Designing a minibinder against a winged helix-turn-helix protein

We start with an 89-residue helical minibinder that lays its second and third helices against a winged helix-turn-helix domain-containing protein from Thioflexithrix psekupsensis. Every structure and binding outcome here comes from computation, not from measurement.

The target: MANQYPELLELQETGDRREMKRALAVRMSLLGYSRPAVAEVCGCSVQFIDKWKAAYAKSGISGLKLAYKGSEGYLSDQQREHVLQWLNAFDTIAVRSLKEYLEKEWDVVYCSETSYVQLLEQAGFCYEKSQKLNPQRLWHKM

The starting design: MKKKKEKIFKKYEKEFNAIKDFLKKNGQGDLADILVESFDRAKKRFENSDDEKTKMSVMKFIEDLIVAMRQALFEDDDDEEKKKKKKKK

Predicted structure:
Amino acid sequence: MANQYPELLELQETGDRREMKRALAVRMSLLGYSRPAVAEVCGCSVQFIDKWKAAYAKSGISGLKLAYKGSEGYLSDQQREHVLQWLNAFDTIAVRSLKEYLEKEWDVVYCSETSYVQLLEQAGFCYEKSQKLNPQRLWHKM
Amino acid sequence: MKKKKEKIFKKYEKEFNAIKDFLKKNGQGDLADILVESFDRAKKRFENSDDEKTKMSVMKFIEDLIVAMRQALFEDDDDEEKKKKKKKK
Repeated sequence: MANQYPELLELQETGDRREMKRALAVRMSLLGYSRPAVAEVCGCSVQFIDKWKAAYAKSGISGLKLAYKGSEGYLSDQQREHVLQWLNAFDTIAVRSLKEYLEKEWDVVYCSETSYVQLLEQAGFCYEKSQKLNPQRLWHKM
Repeated sequence: MKKKKEKIFKKYEKEFNAIKDFLKKNGQGDLADILVESFDRAKKRFENSDDEKTKMSVMKFIEDLIVAMRQALFEDDDDEEKKKKKKKK
């Protein structure tokens, strides 16, 4: 069982978090874990499991990899990497500047401030609490 | 700037070990085995990678597993604690 489905194990070890989740769910299912057990471990639905099993059966590993297209409301993993690289060039940045960048360069607009904060934190920035009244709050790379 | 991510990952490792121990105690050793396999491989990838994107993907993957298992396991414990509190009246 440990040697079965080595392409799935490789994707689980090398993919991004969504590809890792797809790979784990499909591999567990093919190794004979019950659908409820897979759903509980992965935090996913049975529909998720069935969808990605079918994709693997039809297209192998290629069927589990992320689509590399931007869409409104989220970044692909490749787009996220470019965003994080762009952020790395700054010592300080306002959230407004990140919002303008994402909309103009990637056609991405989040409804929640939390999504922008998460990107800044992933890039190593922290919030300076002394700027409580300024909507153009500055974030500093630690 | 890696200090924050490594601190968070060590916290996840403690939580994961608690989940693993609980599963083994409750006769779910097969499920614990696949979780250990997945976590050990993720830990190795986290420690061996210089790429911050990779480190974040691994951390988020592990966080997702921990959250899912806590929901599956600790909802029953919360209900038991509520019953115990009501009995103390």

On the binder's second helix, Leu31, Ile34 and Leu35 meet a patch formed by target Met28, Tyr33 and Val41. Binder Glu37 and Arg41 make salt bridges to target Arg27 and Glu13, Ser38 hydrogen-bonds to target Gln12, and Arg45 reaches the target backbone from Glu13 to Gly15. On the third helix, binder Phe61 lies against target Met20, Lys21 and Leu24, while Leu65 and Met69 touch target Val41. Each variant puts substitutions into the binder and is compared with the running best, initially this design.

1. We begin with Leu35→Phe, and predicted binding deteriorates sharply. Binder Leu35 rests against target Val41, but with phenylalanine there the model cannot place the binder reliably. A rigid ring may be too bulky for this spot, though we have no trustworthy structure to check. We keep the starting design.

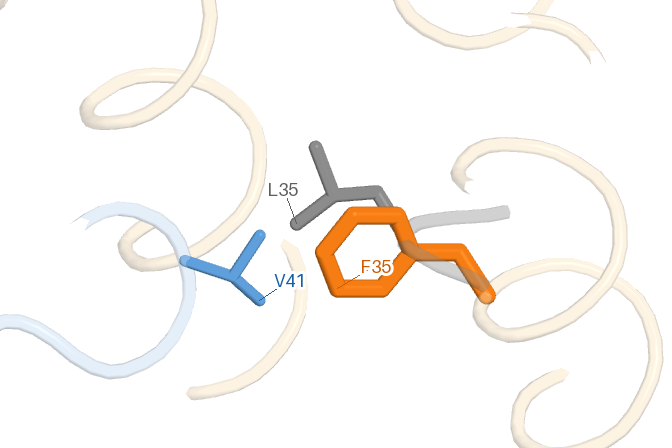
Leu35→Phe beside target Val41, with the old side chain gray, the new one orange and target residues blue, as in all the close-ups. Each close-up shows one of several predicted models, with close polar atoms joined by dashes; the text follows the consensus of the predictions, so the two can differ.

2. Arg41→Ile/Lys60→Asp is predicted to make the design bind better. Isoleucine gives up the salt bridge to target Glu13, but still touches Leu9 and Glu13 and adds Gln12. Binder position 60 stays against target Arg17, where a negative charge plausibly suits better than a positive one. Either substitution could be responsible, and both enter the running best.

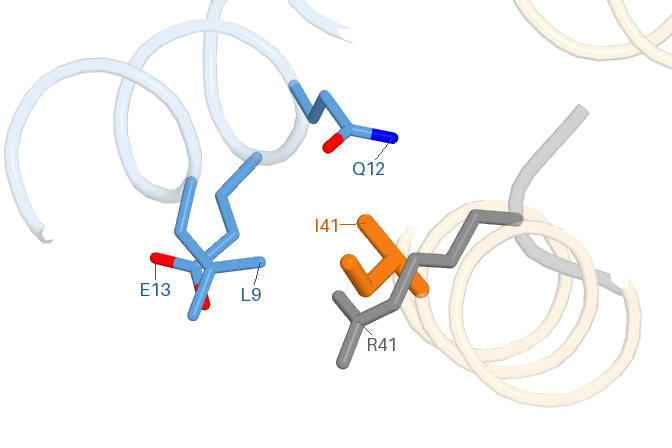
Arg41→Ile with target Leu9, Gln12 and Glu13.

3. My word for the predicted effect of Ala68→Asn is "better". Alanine, on the third helix, only grazes the target from Glu40 to Gly43. Asparagine hydrogen-bonds to the backbone of target Val41 and Cys42 and fits against Val41 and Gly43. Its short amide seems well suited to backbone groups exposed where a target helix ends. This becomes the running best.

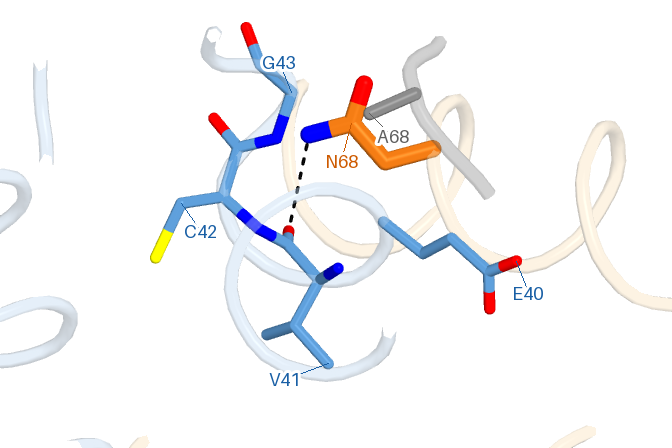
Ala68→Asn with target Glu40, Val41, Cys42 and Gly43.

4. On this prediction, Ile34→Val/Arg45→Asn/Glu75→Lys leaves binding about the same. Valine only brushes target Met28 and Tyr33, which isoleucine contacts firmly. Asn45 keeps hydrogen bonds to the backbone of target Gln12 and Glu13, but loses those to Thr14 and Gly15. Binder position 75, in a loop, stays clear of the target. New contacts from binder Ser57 and Val58 to target Gly15 may offset the losses. None of this is carried forward.

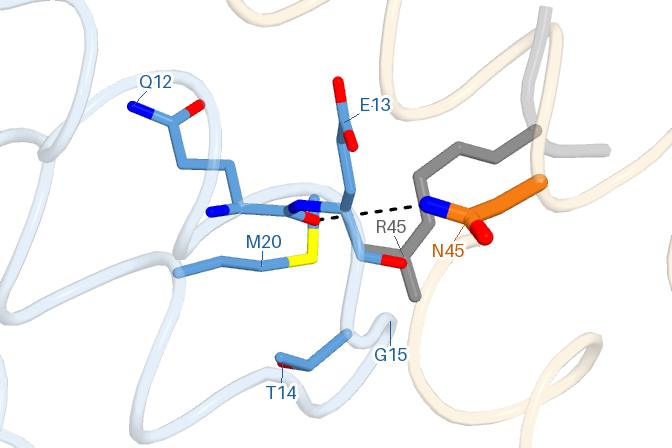
Arg45→Asn with target Gln12, Glu13, Thr14 and Gly15.

5. With Ile34→Val alone, predicted binding is again essentially unchanged. The shorter side chain loosens its hold on target Met28 and Tyr33, and the binder shifts. Its Leu35 and Leu65 leave target Val41, while its Leu31 gains a backbone hydrogen bond to target Tyr33. The interface apparently absorbs a slightly smaller residue here. The running best retains isoleucine.

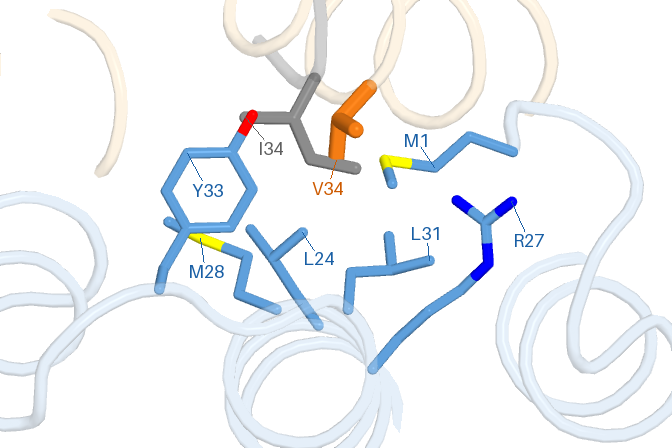
Ile34→Val with target Leu24, Arg27, Met28, Leu31 and Tyr33.

6. Phe61→Ile makes the binder bind worse in the model. Phenylalanine spans target Met20 and Leu24, whereas isoleucine touches Arg17 and Met20 and no longer reaches Leu24. Binder Ser38 also loses its hydrogen bond to target Gln12. I infer that this surface favors a broad, flat ring over a compact branched chain. Phe61 stays.

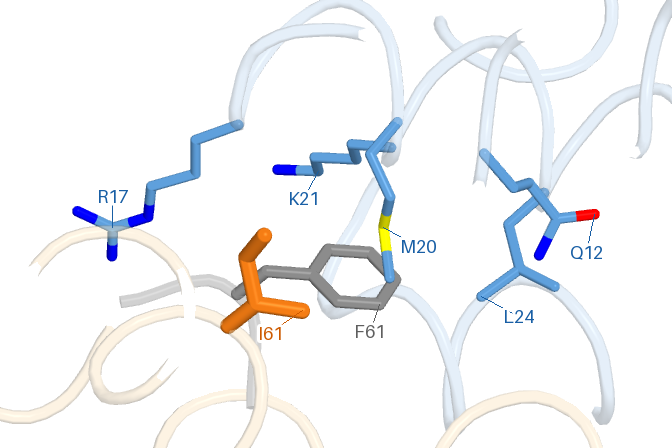
Phe61→Ile with target Arg17, Met20, Lys21 and Leu24.

7. I would sum up the prediction for Leu31→Trp/Ile41→Met/Lys88→Arg as much worse. Tryptophan keeps leucine's contacts with target Tyr33 and Val41 and adds Ala37, while binder Leu35 loses target Val41. Methionine touches the same target residues as isoleucine, and binder position 88 has no lasting contact either way. Crowding by tryptophan is possible, but the contacts do not explain so large a drop. The running best stands.

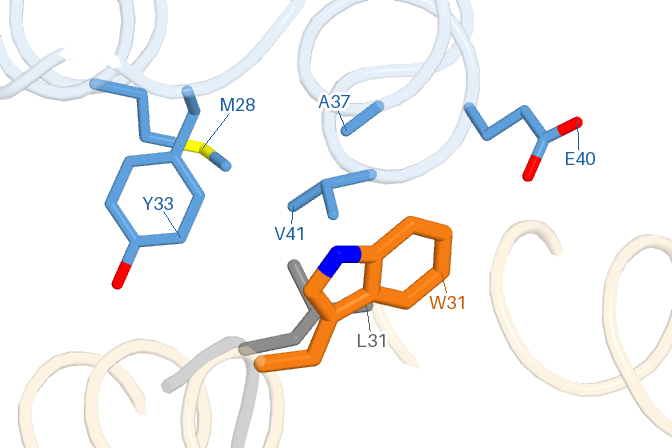
Leu31→Trp with target Tyr33, Ala37 and Val41.

8. Lys20→Arg/Ile41→Ala/Arg45→Asn is expected to strengthen binding. Binder position 20, on the first helix, stays off the interface. Alanine lets go of target Leu9 but remains against Gln12 and Glu13. Asn45 hydrogen-bonds to the backbone of target Gln12, Glu13 and Gly15, losing only arginine's bond to Thr14. The binder shifts, bringing its Lys44 against target Glu13 and its Ile34 from target Met28 to target Leu31. Asn45 brought no gain in variant 4, so perhaps the shorter side chains help together by letting the helix resettle. All three join the running best.

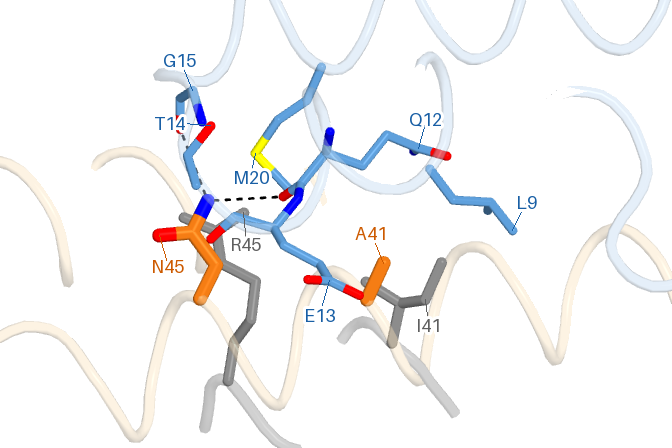
Arg45→Asn and Ile41→Ala with target Leu9, Gln12, Glu13, Thr14 and Gly15.

9. For Glu37→Lys/Ser38→Phe, computed binding falls steeply. Lysine still touches target Ala2 and Leu9, but replaces the salt bridge to Arg27 with a like charge. Phenylalanine trades serine's hydrogen bond to target Gln12 for broad contact with Gln12, Met20, Ala23, Leu24 and Arg27. The binder moves, and its Lys44 loses its salt bridge to target Glu13. Charge reversal, bulk or both could be the cause, and we keep neither substitution.

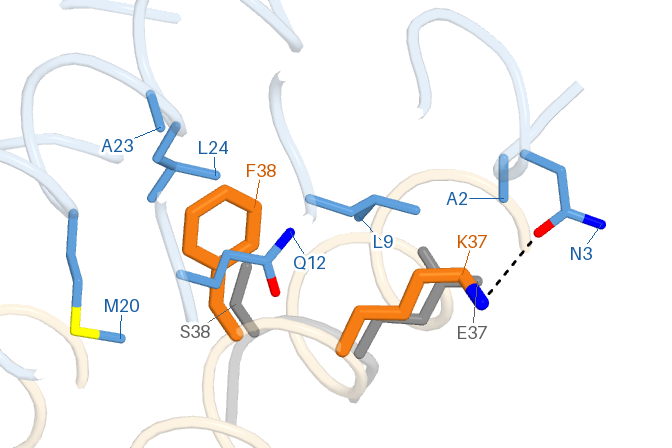
Ser38→Phe and Glu37→Lys with target Ala2, Leu9, Gln12, Met20, Ala23 and Leu24, the old binder laid onto the new pose.

10. Asp30→Ala/Asn68→Arg gives a design predicted to bind worse. Binder position 30 only skims target Tyr33, before and after. Arginine touches target Gly43 but forfeits asparagine's hydrogen bonds to the backbone of Val41 and Cys42. That loss is the likelier cause, given variant 3, although it is not isolated here. The running best is unchanged.

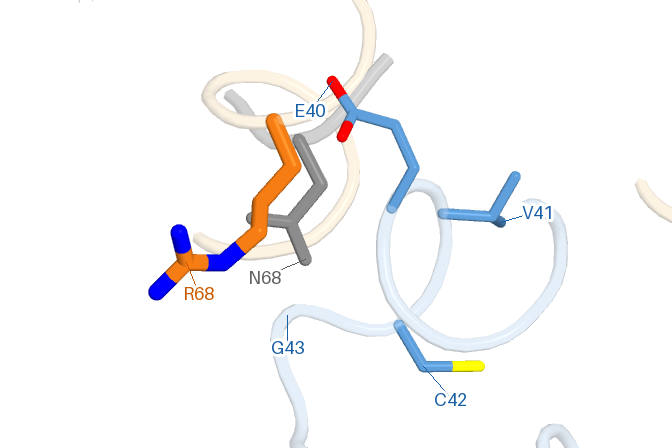
Asn68→Arg with target Glu40, Val41, Cys42 and Gly43, the old binder laid onto the new pose.

11. The model's verdict on Leu31→Lys/Glu37→Asn/Phe61→Met is far worse. It finds no dependable binding arrangement, so we can only reason from what is replaced. A charge takes the place of the leucine beside target Tyr33, the acid paired with target Arg27 becomes neutral, and the ring over target Met20 and Leu24 becomes a flexible chain. Any of these could hurt, and all are dropped.

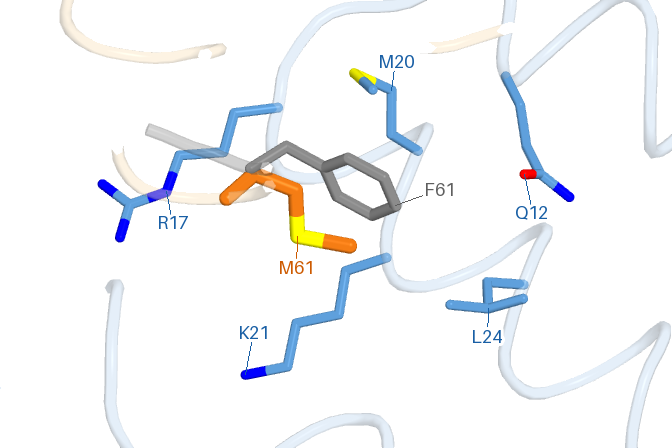
Phe61→Met with target Arg17, Met20, Lys21 and Leu24.

12. On this prediction, Ser38→Thr/Lys88→Asn makes no real difference to binding. Threonine loses the hydrogen bond to target Gln12 and instead leans on Leu24, perhaps an even trade made possible by its extra methyl group. Binder position 88 remains away from the target. We stay with the running best.

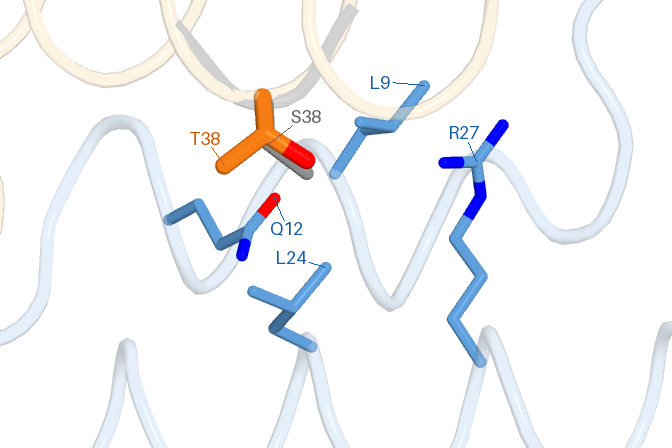
Ser38→Thr with target Leu9, Gln12, Leu24 and Arg27.

13. With Ile34→Val/Glu37→Asp, modelled binding holds roughly steady. Valine keeps contact with target Leu31 but loses Tyr33. Aspartate, though shorter than glutamate, preserves the salt bridge to target Arg27 and the contacts with Ala2 and Leu9. This suggests that the acid's exact length matters little. Neither substitution is adopted.

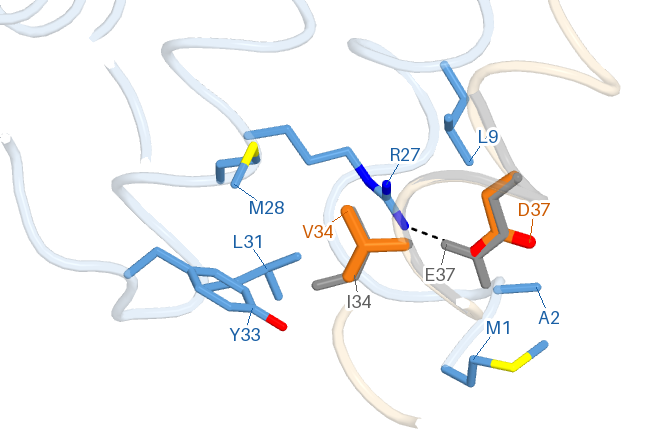
Glu37→Asp and Ile34→Val with target Ala2, Leu9, Arg27, Leu31 and Tyr33.

14. Ala42→Gln/Phe61→Leu/Lys89→Tyr is predicted to bind far worse, with no credible placement of the binder. Ala42 sits just at the edge of contact with target Gln12 and Met20, where glutamine may not fit. Leucine removes the ring that covers target Arg17, Met20, Lys21 and Leu24. Binder Lys89 has no stable target contact to lose. Positions 42 and 61 are the natural suspects, but we cannot separate them. The running best remains.

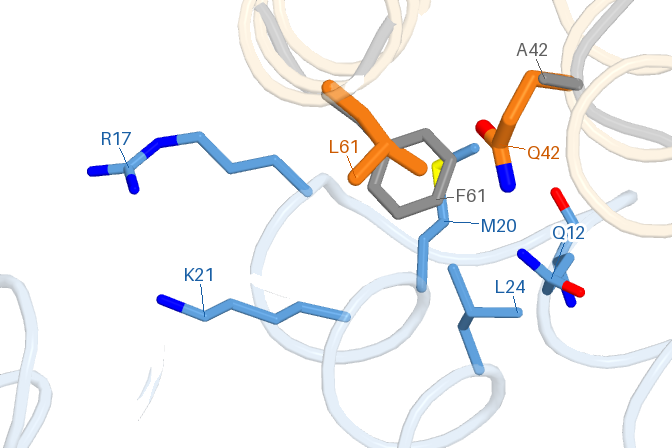
Phe61→Leu and Ala42→Gln with target Gln12, Arg17, Met20, Lys21 and Leu24, the variant laid onto the earlier design's pose.

15. In a word, the predicted effect of Met1→Pro/Lys2→Ser/Ser38→Thr is neutral. The binder's first two residues do not engage the target, and threonine again exchanges target Gln12 for Leu24. Binder Phe61 slips off target Leu24, and Asn45 loses its bond to the target Glu13 backbone, at no evident cost. Nothing is carried forward.

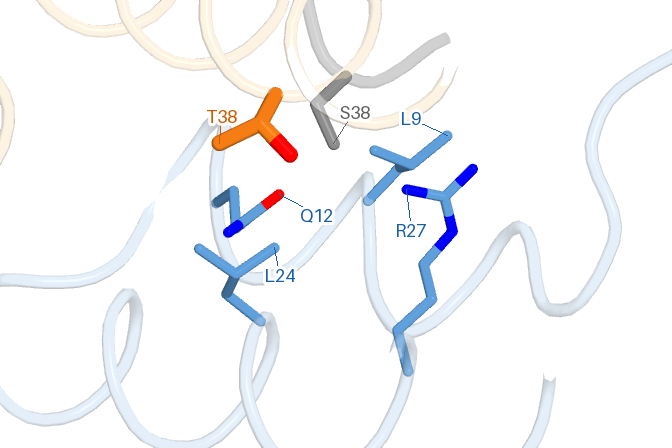
Ser38→Thr with target Leu9, Gln12, Leu24 and Arg27.

16. Ile34→Met/Asn45→Thr would weaken binding, according to the model. Methionine moves from target Leu31 and Tyr33 to Leu24 and Met28. Threonine keeps the hydrogen bond to the target Glu13 backbone, but loses those to Gln12 and Gly15, and the binder shifts. Threonine may be too short to span that stretch, although methionine could equally drive the change. We keep the running best.

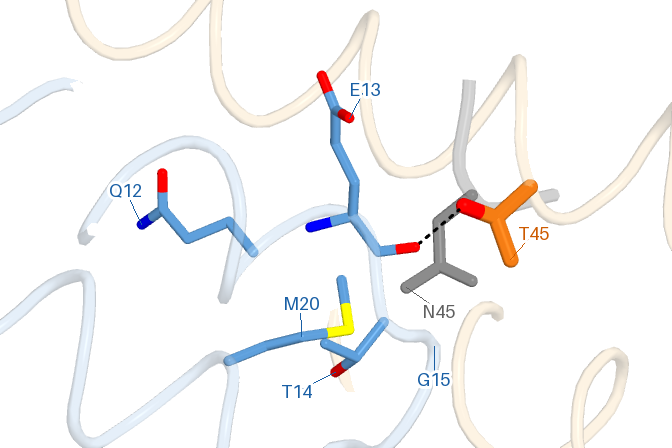
Asn45→Thr with target Gln12, Glu13, Thr14 and Gly15.

The best design overall is variant 8, which differs from the start by Lys20→Arg/Arg41→Ala/Arg45→Asn/Lys60→Asp/Ala68→Asn. It is predicted to bind far better than the starting design, and its interface is modelled with confidence.

Its sequence: MKKKKEKIFKKYEKEFNAIRDFLKKNGQGDLADILVESFDAAKKNFENSDDEKTKMSVMDFIEDLIVNMRQALFEDDDDEEKKKKKKKK

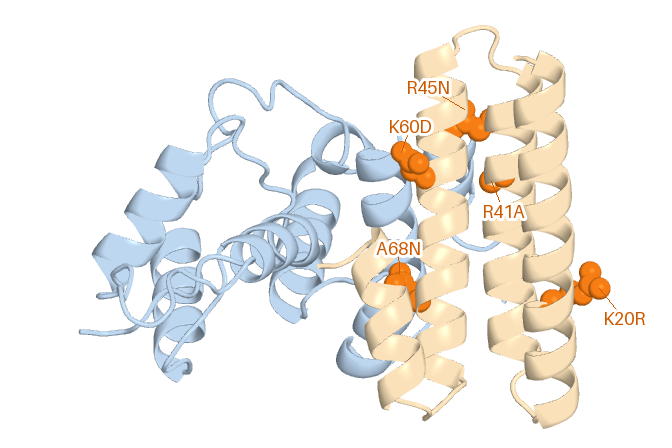
The whole final complex, with the target pale blue, the binder pale orange and the side chains that differ from the start as orange spheres.

So what does this target want from a binder? The predictions favor an aromatic ring at binder position 61, over target Met20 and Leu24, and asparagine at 68, bonding to the backbone of target Val41 and Cys42. These are the clearest lessons, since each position is tested on its own. They also favor alanine at 41 together with asparagine at 45, against the target's Gln12 to Gly15 stretch, with binder Lys44 pairing with target Glu13. Asp60 belongs to a favorable pair of substitutions, but its own share is unknown.

Elsewhere, the modelled interface favors moderate hydrophobic side chains: leucine at binder position 31 beside target Tyr33, isoleucine or valine at 34, leucine at 35, and Val58 and Met69 against target Met20 and Val41. Position 37 accepts either acid opposite target Arg27, and 38 accepts serine or threonine.

The predictions argue against phenylalanine at binder position 35 and against giving up the ring at 61. With less certainty, because these substitutions come in combinations, they discourage tryptophan or lysine at 31, methionine at 34, loss of the acid at 37, bulk at 38 or 42, threonine at 45 and arginine at 68. Changes at the binder's ends show no sign of helping predicted binding.